# Antibody Fv edits against the KH-like domain of Der

The target was the KH-like domain of the GTPase Der from Mesoplasma florum: KKIKTSVFNEVLNKAQLINPAPNFNGGRLKIYYGAQVEAYLPTFVLFVNNPDYVHFSYKRFLENQIRLQFGFEGVPMSIIFRERK

The starting Fv had these heavy (HC) and light (LC) chains, each numbered sequentially: VH: QVQLQQSGPRLVRPSQTLSLTCAISGDSVKKELDIWSWIRQSPSRGLEWLGRTLYHLRWSNKYAVSVESRITVNPDTSRNQFTLQLNSVTPEDTALYYCARARLDSPSAFAPEYWGQGTLVTVSS VL: QSALTQPASVSGSPGQSITISCTGTSSDDDDLDLLHWYQQHPDKAPKVLLYEVDFRASGVSSRFSGSKSGNTASLTISGLQAEDQADYHCQSLDDDGTYVFGGGTKLTVL

Predicted structure:
Amino acid sequence: KKIKTSVFNEVLNKAQLINPAPNFNGGRLKIYYGAQVEAYLPTFVLFVNNPDYVHFSYKRFLENQIRLQFGFEGVPMSIIFRERK
Amino acid sequence: QVQLQQSGPRLVRPSQTLSLTCAISGDSVKKELDIWSWIRQSPSRGLEWLGRTLYHLRWSNKYAVSVESRITVNPDTSRNQFTLQLNSVTPEDTALYYCARARLDSPSAFAPEYWGQGTLVTVSS
Amino acid sequence: QSALTQPASVSGSPGQSITISCTGTSSDDDDLDLLHWYQQHPDKAPKVLLYEVDFRASGVSSRFSGSKSGNTASLTISGLQAEDQADYHCQSLDDDGTYVFGGGTKLTVL
């Protein structure tokens, strides 16, 4: 149920190569790395250049990639985007 | 601003349960994305994260493998505090115990920023 | 990563630069991207200096900097001052999402 951080980041990197984030709100989202946090529901913290660059359709794409690779079908998940500070 | 005030016994006998309390002031213990941790420090093992409770829609706990069979971390909303219980202690559990707060939506999610004052607990007969 | 190795002690003179290393045992180097550094003065709780290898926490002097290369992260303190005398800890996540601390390094300013 807990995904290794290194494996999770491989999936994130591949996802960005297959489908680069669109330009949105004046910039293009760049995801530096992420980690799963064990919680009531599947929860992922993604460290990004600017959370305002996250388009809702790209968030949906990331959710679908996580579900496809790790088997969270039919399970709501939480993705937390935050600026690296 | 959030402050963490620890309390609890300083001497516990082997095989007993170690119980510590961390009282919260300046904010609610039940706040979305708050992480409440216990960390201990001893000369032989250094700093050692024990576990935490997290509020994200509901409470959920995670414990270090080394203590997961003996540890419980509980929030207490009515007293605005959270507690540590460590069962079946041995002298190896002698340490300086800290409570700490982090937030899931900040860099402190993986490195708690606010710490209590510490409670030195000795386990001996 | 099941263990993080730090030297037990390091010393330096005021005005000099010193470096404290933190070496992981795992071949999965990506976990060191979530490596943090703490400063701890006697009788005080640890205080975060650097998040995520090189990101200084609020209010931390630019004399503190971090880097990593391969399986080793480094904390560098330039312009060493008497107040820098403290214990320094590195901390990362292991594969289970458990926080793992190094053994700590005692810095003495001579």
């Amino acid at each position: 149920k807990k995904i290794k951080t290194s494996v999770f980041n491989e999936v994130l990197n591949k996802a960005q190569l297959i489908n680069p984030a669109p330009n949105f709100n004046g910039g293009r989202l760049k995801i530096y790395y992420g980690a799963q946090v064990e919680a009531y529901l599947p929860t992922f913290v993604l460290f990004v250049n600017n959370p305002d660059y996250v388009h809702f359709s790209y968030k949906r794409f990331l959710e679908n990639q996580i579900r496809l690779q790790f088997g969270f079908e039919g399970v709501p998940m939480s993705i937390i985007f935050r600026e690296r500070k | 601003q959030v402050q963490l005030q620890q309390s609890g016994p300083r001497l516990v006998r082997p095989s007993q349960t170690l119980s510590l309390t961390c009282a919260i002031s300046g904010d609610s213990v039940k706040k979305e994305l708050d992480i409440w941790s216990w960390i201990r420090q001893s000369p032989s093992r250094g700093l050692e994260w024990l576990g935490r409770t997290l509020y994200h829609l509901r409470w959920s706990n995670k414990y270090a493998v080394s203590v997961e069979s003996r540890i419980t971390v509980n929030p207490d909303t009515s007293r605005n505090q959270f507690t540590l219980q460590l069962n079946s202690v041995t002298p190896e559990d002698t340490a300086l115990y800290y409570c700490a707060r982090a937030r899931l939506d900040s860099p402190s999610a993986f490195a708690p920023e606010y710490w209590g004052q510490g409670t030195l607990v000795t386990v001996s007969s | 990563q099941s263990a993080l190795t730090q030297p037990a002690s390091v010393s330096g003179s005021p005005g000099q630069s010193i470096t404290i290393s933190c070496t992981g045992t795992s071949s999965d180097d990506d976990d060191l991207d979530l490596l943090h550094w703490y400063q701890q003065h006697p009788d005080k709780a640890p205080k975060v200096l650097l998040y995520e290898v090189d990101f200084r926490a609020s209010g931390v002097s630019s004399r503190f900097s971090g880097s990593k290369s391969g399986n080793t992260a480094s904390l560098t303190i330039s312009g060493l001052q008497a107040e820098d005398q403290a214990d320094y800890h590195c901390q990362s996540l292991d594969d289970d999402g458990t926080y793992v601390f190094g053994g700590g390094t005692k810095l003495t300013v001579l």

All structures and effects on binding below were estimates from a predictive model, not measurements.

Mutant 1. The starting design received HC R52F/R58M and LC D33Y/L34Y. HC R52 had hydrogen-bonded to the target E38 backbone, and HC R58 had rested on target Y40. Both LC residues had touched target Y33, with LC L34 also reaching target F47. The edits were predicted to be highly detrimental to binding. No reliable pose emerged, so contacts could not explain the loss.

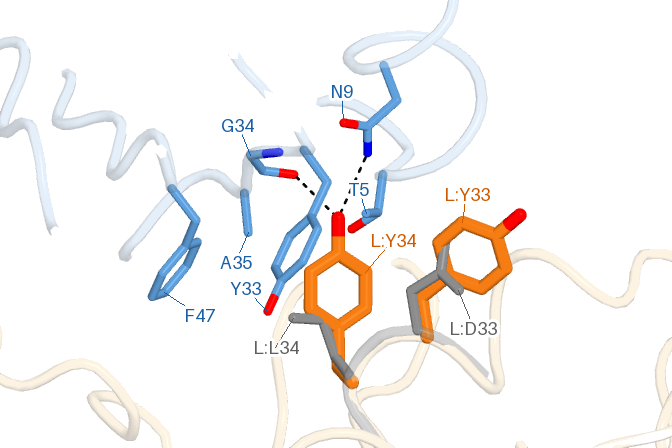
LC L34Y/D33Y near target Y33 and F47, with old side chains in gray, new ones in orange and target residues in blue. These views use one predicted model apiece and draw its polar contacts as dashes; the text counts only contacts that most of the models share.

Mutant 2. The edits were HC L104Y/D105E and LC G97E. HC L104 had packed against target V37 and I80, HC D105 had grazed target I80 and R82, and LC G97 had grazed target K2. Relative to the running best, the modelled effect was to reduce binding. The pose shifted, HC Y104 lay on target V37 and V45, and HC F110 left target V37. LC E97 hydrogen-bonded to the target E38 backbone but brought two negative charges together, which may have been costly.

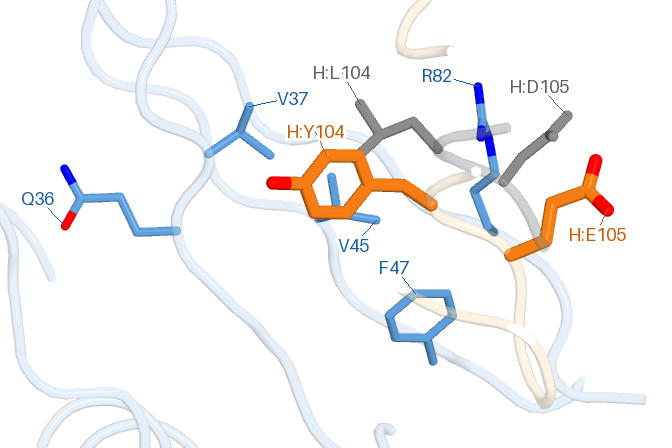
HC L104Y/D105E near target V37, V45 and R82, with the old binder overlaid on the new pose.

Mutant 3. HC L33I/P107R was combined with LC D95N/G97N. LC D95 had packed against target K4, while HC L33, HC P107 and LC G97 had only brushed target I80, R82 and K2, respectively. This mutant was expected to bind far more weakly than the running best. It could not be placed with confidence. Removing an acid and adding an arginine near basic target residues may have been unfavorable.

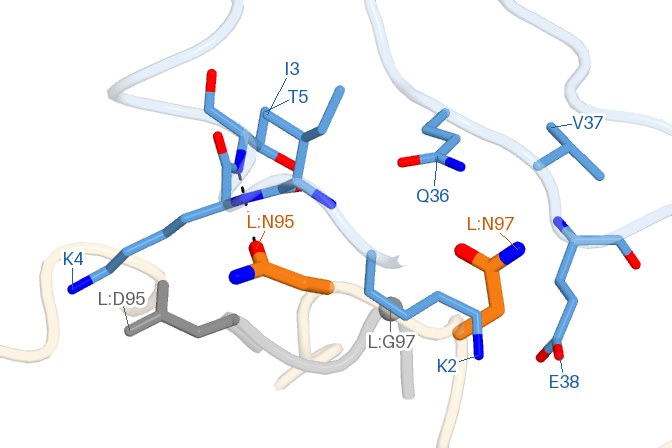
LC D95N/G97N near target K2, K4 and E38.

Mutant 4. This mutant carried HC L57S/P107V and LC L34M/F55Y. HC L57 had touched target L41, HC P107 had grazed target R82, and LC L34 had lain on target Y33 and F47. LC F55 had no persistent contact. The edits were predicted to be neutral for binding and were not kept. LC M34 retained both aromatic partners, as a similarly nonpolar side chain might. HC S57 lost target L41, perhaps offset by a new hydrogen bond from HC R58 to target Y40.

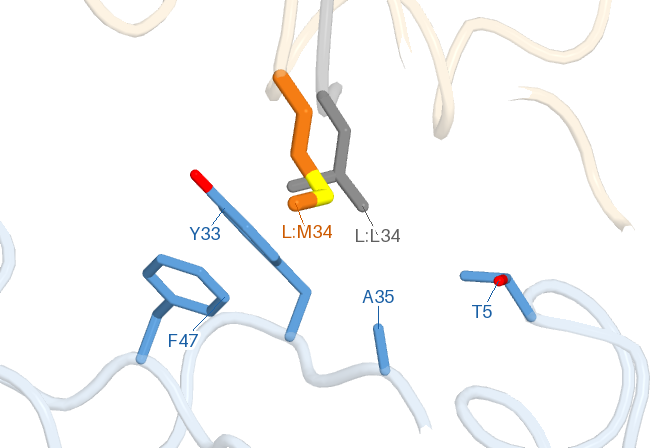
LC L34M beside target Y33 and F47.

Mutant 5. The edits were HC L54F/L104P/D105S/S106K. HC L54 had packed against target A39, and HC L104 against target V37 and I80. HC D105 had skimmed target I80 and R82, and the HC S106 backbone had hydrogen-bonded to that arginine. The computed effect was a large reduction in binding. No dependable pose was found. Proline may have distorted CDR-H3, and a more positive loop may have suited target R82 poorly.

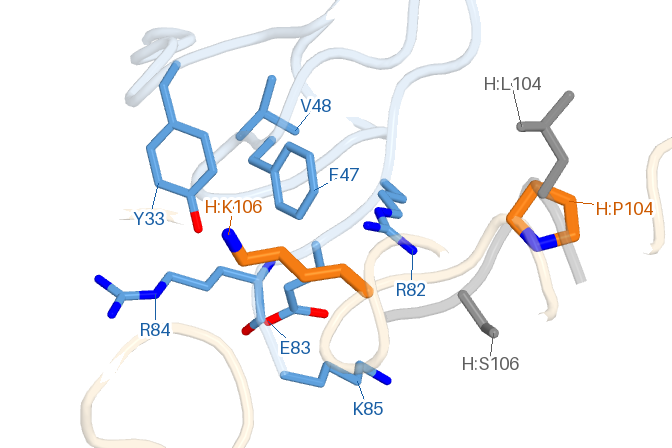
HC L104P/S106K near target F47, R82 and R84, with the mutant overlaid on the earlier pose.

Mutant 6. HC A109Q was paired with LC L34Q/D95Y. HC A109 had no regular partner, LC L34 had touched target Y33 and F47, and LC D95 had touched target K4. Much weaker binding than the running best was predicted. In a shifted pose, LC Q34 hydrogen-bonded to target Y33, while LC Y95 only brushed target K2 and I3. Packing by other binder residues on target Y33, L41 and F47 was lost, which may have outweighed the new bond.

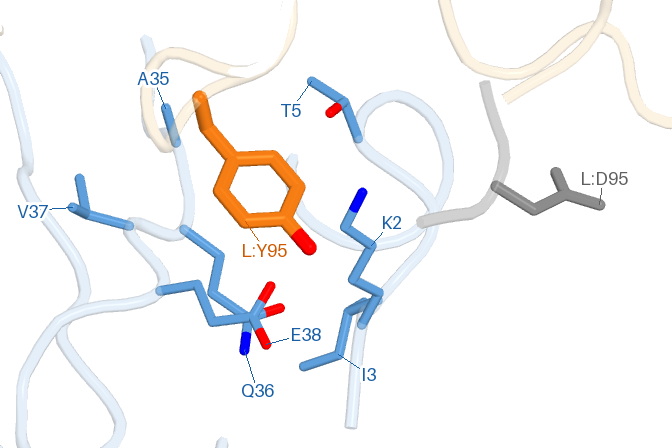
LC D95Y near target K2 and I3, with the old binder overlaid on the new pose.

Mutant 7. The edits were HC S60D/L104P/P107A and LC T98R. HC S60 had rested on target A39 and HC L104 on target V37 and I80. HC P107 had grazed target R82, and LC T98 had no stable contact. The set was predicted to be very harmful to binding. No trustworthy pose resulted. HC L104P, shared with mutant 5, was a plausible cause but was not isolated.

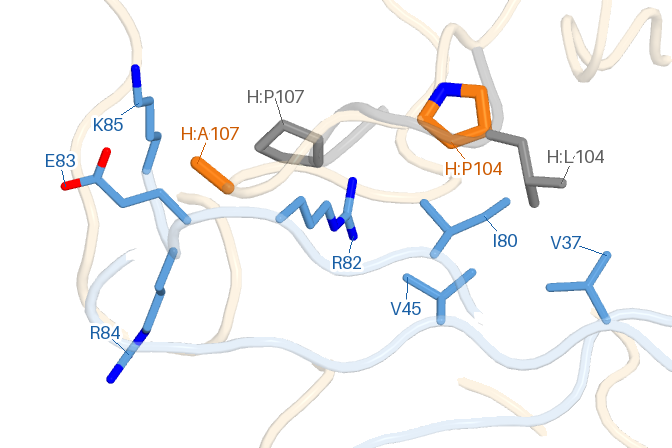
HC L104P/P107A near target V37, I80 and R82, with the mutant overlaid on the earlier pose.

Mutant 8. HC L104P was combined with LC D30G/L34M/F55K. HC L104 had contacted target V37 and I80, and LC L34 target Y33 and F47, while the other two had no lasting partners. The modelled effect was to reduce binding. The binder shifted, leaving HC P104 with only a backbone hydrogen bond to target R82 and moving LC M34 onto target T5. HC F110 also left target F47, so poorer coverage of the target's nonpolar strand surface was a likely reason.

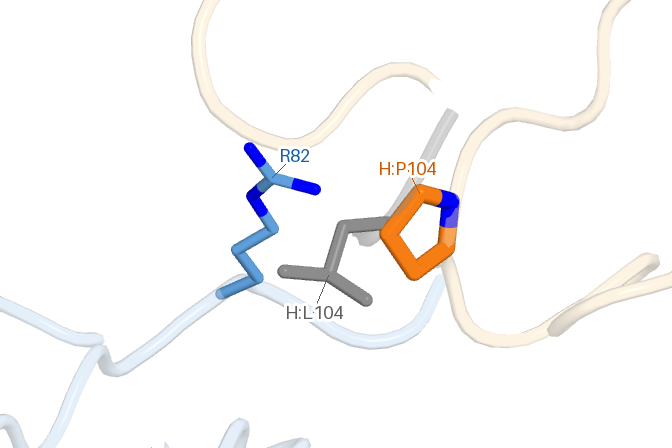
HC L104P beside target R82, with the old binder overlaid on the new pose.

Mutant 9. This mutant carried HC L57I and LC L34Q/G97F/T98Y. HC L57 had touched target L41, and LC L34 target Y33 and F47. LC G97 had grazed target K2, and LC T98 had no regular partner. The mutant was expected to bind more strongly than the running best and replaced it. In a shifted pose, LC F97 packed against target K2, Q36 and E38, plausibly filling space that glycine had left empty. HC I57 reached both target Y40 and L41, LC Q34 hydrogen-bonded to target T5, and HC R52 gained a salt bridge to target E38. LC Y98 found no steady partner. No single edit could be credited.

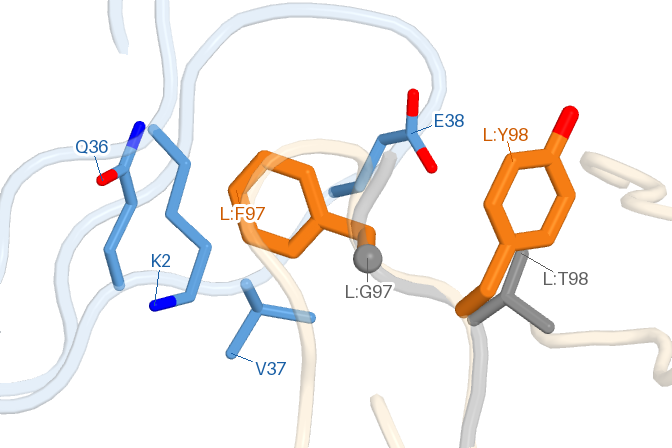
LC G97F/T98Y near target K2, Q36 and E38, with the old binder overlaid on the new pose.

Mutant 10. HC R103D and LC L93V/D95S were added to mutant 9. HC R103 had no persistent contact, LC L93 had packed against target K2, and LC D95 had only brushed that lysine. The edits were predicted to be beneficial for binding, and this became the running best. LC V93 kept its contact, and LC S95 formed a backbone-to-backbone hydrogen bond with target K2. HC A109 and F110 gained packing on target F47, and LC D28 formed a salt bridge with target K4. HC D103 had no steady partner, so any benefit from it was presumably indirect, through loop shape or overall charge.

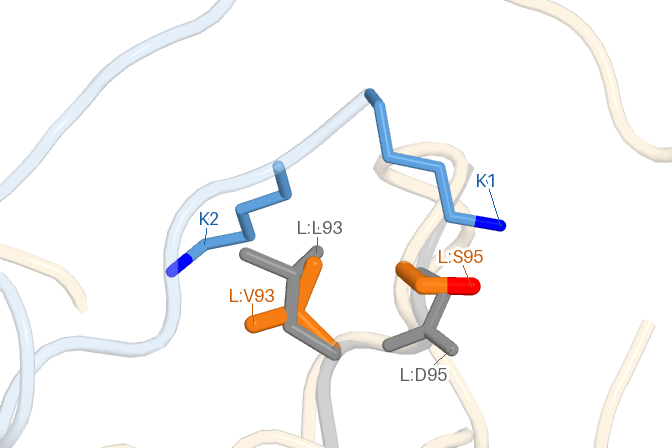
LC D95S/L93V beside target K1 and K2.

Mutant 11. LC Q34L/S95D/F97G/Y98T returned four positions to their starting residues. LC Q34 had hydrogen-bonded to target Y33, and LC S95 to the target K2 backbone. LC F97 had packed against target K1, K2, Q36, V37 and E38, while LC Y98 had no stable contact. Relative to the running best, computed binding fell sharply. LC L34, D95 and G97 made only glancing contacts, and HC R52 lost its salt bridge to target E38. Removing the phenylalanine ring probably mattered, though the lost hydrogen bonds could also have contributed.

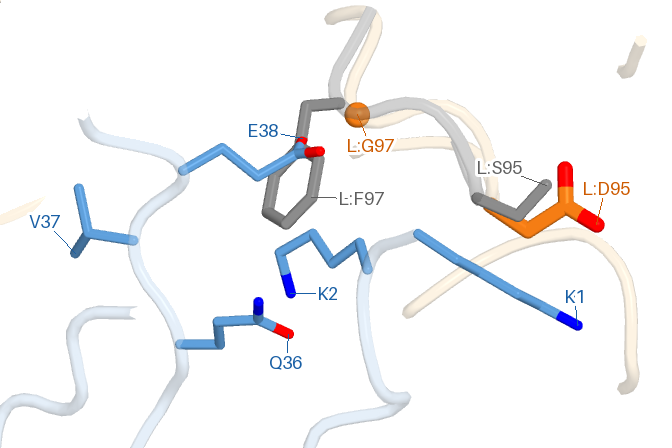
LC F97G/S95D near target K1, K2, Q36 and E38.

Mutant 12. The edits were HC E32D/I57F/R58G and LC S95D. HC E32 had grazed target R82, HC I57 had lain on target Y40 and L41, and HC R58 had both packed against and hydrogen-bonded to target Y40. LC S95 had bonded to the target K2 backbone. Weaker binding than the running best was expected. HC D32 gained a salt bridge to target R82, and LC D95 kept the backbone bond. However, HC F57 touched only target L41 and HC G58 hardly reached target Y40, suggesting that releasing this tyrosine was costly.

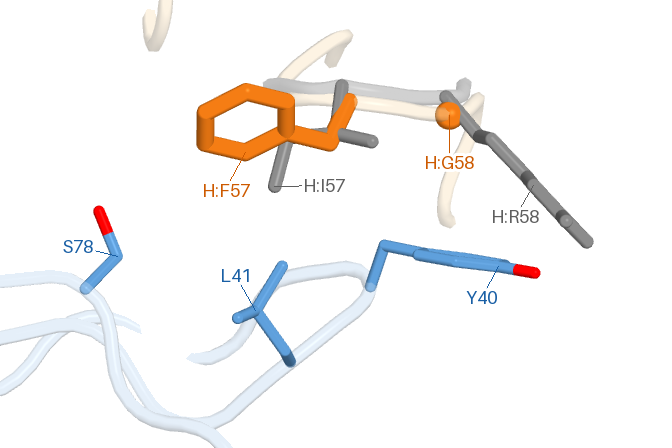
HC I57F/R58G beside target Y40 and L41.

Mutant 13. HC E32D/I57L was paired with LC Y51W/S95K. HC E32 and LC Y51 had brushed target R82 and R84, respectively. HC I57 had covered target Y40 and L41, and LC S95 had bonded to the target K2 backbone. The edits were predicted to be detrimental to binding. HC D32 again paired with target R82 and LC K95 kept the backbone bond, but HC L57 only skimmed target L41 and LC W51 had no lasting contact. HC L104 and F110 both left target F47, so lost packing probably outweighed the salt bridge.

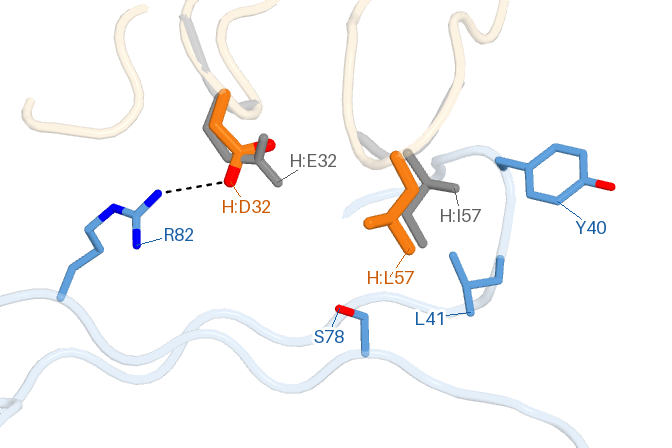
HC I57L/E32D near target Y40, L41 and R82.

Mutant 14. The edits were HC D105G/S106K/F110Y. HC D105 had formed a salt bridge with target R82, HC S106 had no regular partner, and HC F110 had sat on target A35, V37 and F47. The modelled effect was to reduce binding greatly. HC G105 lost the salt bridge, and HC K106 only grazed target F47. HC Y110 instead touched target K2 and hydrogen-bonded to the target Q36 backbone, while HC L104 and A109 came off target F47. The loss of both charge pairing and nonpolar packing was the likely cause.

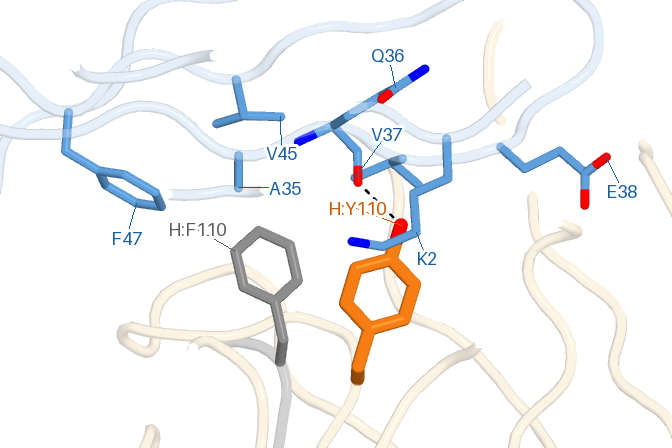
HC F110Y among target K2, Q36, V37 and F47.

Mutant 15. This mutant carried HC S108G/F110Y and LC F55K. Of the old residues, only HC F110 had held steady contacts, with target A35, V37 and F47. Binding was predicted to be weaker than that of the running best. HC Y110 again met target K2 and the target Q36 backbone, and HC L104 and A109 again left target F47. The repeated pattern suggested that the added hydroxyl drew the ring away from its nonpolar site, although this edit was never tested alone.

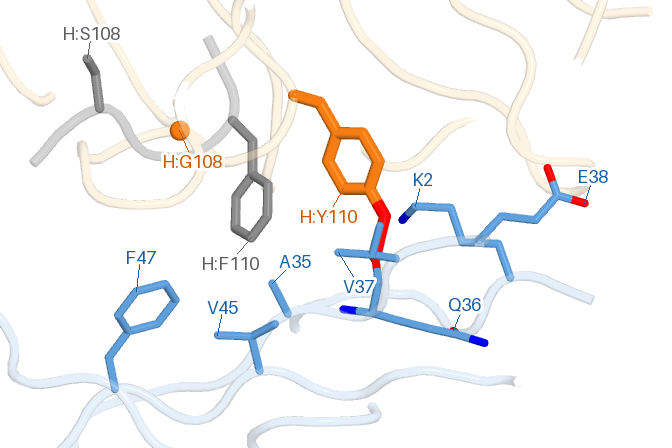
HC F110Y/S108G near target K2, Q36, V37 and F47.

The best design overall was mutant 10, which carried HC L57I/R103D and LC L34Q/L93V/D95S/G97F/T98Y. It was predicted to bind far better than the starting design, with a confidently modelled interface.

Its sequences were: VH: QVQLQQSGPRLVRPSQTLSLTCAISGDSVKKELDIWSWIRQSPSRGLEWLGRTLYHIRWSNKYAVSVESRITVNPDTSRNQFTLQLNSVTPEDTALYYCARADLDSPSAFAPEYWGQGTLVTVSS VL: QSALTQPASVSGSPGQSITISCTGTSSDDDDLDQLHWYQQHPDKAPKVLLYEVDFRASGVSSRFSGSKSGNTASLTISGLQAEDQADYHCQSVDSDFYYVFGGGTKLTVL

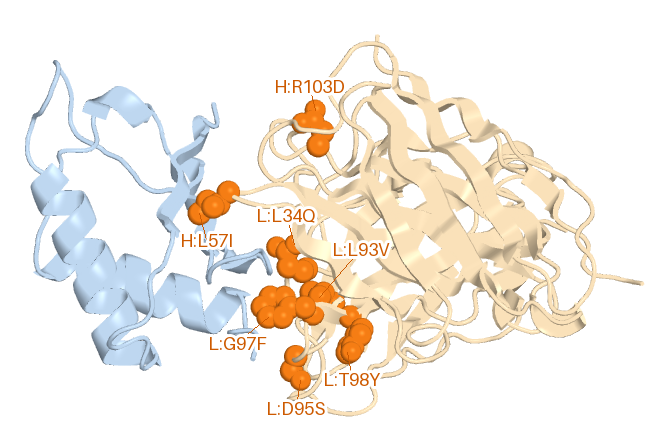
The final complex, with the target in pale blue, the binder in pale orange and side chains that differ from the start as orange spheres.

The predictions favored nonpolar side chains over the target's strands. HC L104, A109 and F110 surrounded target F47 and together reached target A35, V37 and V45, while HC L33 and H56 covered target I80. At the target's Y40 and L41 loop, the favored pair was a branched isoleucine at HC 57 and an arginine at HC 58 that could both pack and hydrogen-bond. At LC 97, the best designs had an aromatic ring between the target's N-terminus and its Q36 to E38 segment.

Around this packing, the predictions favored complementary charges and hydrogen bonds. Basic HC R52 and K62 met target E38, while acidic HC D105, LC D28 and LC D31 met target R82, K4 and K2, respectively. LC D33 bonded to target S6 and LC Q34 to target Y33. Serine was retained at LC 95, although its backbone bond also survived with aspartate or lysine.

Mutants with proline or tyrosine at HC 104, tyrosine at HC 110, lysine at HC 106 or glutamate at LC 97 all had poorer predicted binding, as did those that gave up HC R58, HC D105 or LC F97. Because every mutant combined several edits, these position-level preferences remained inferences.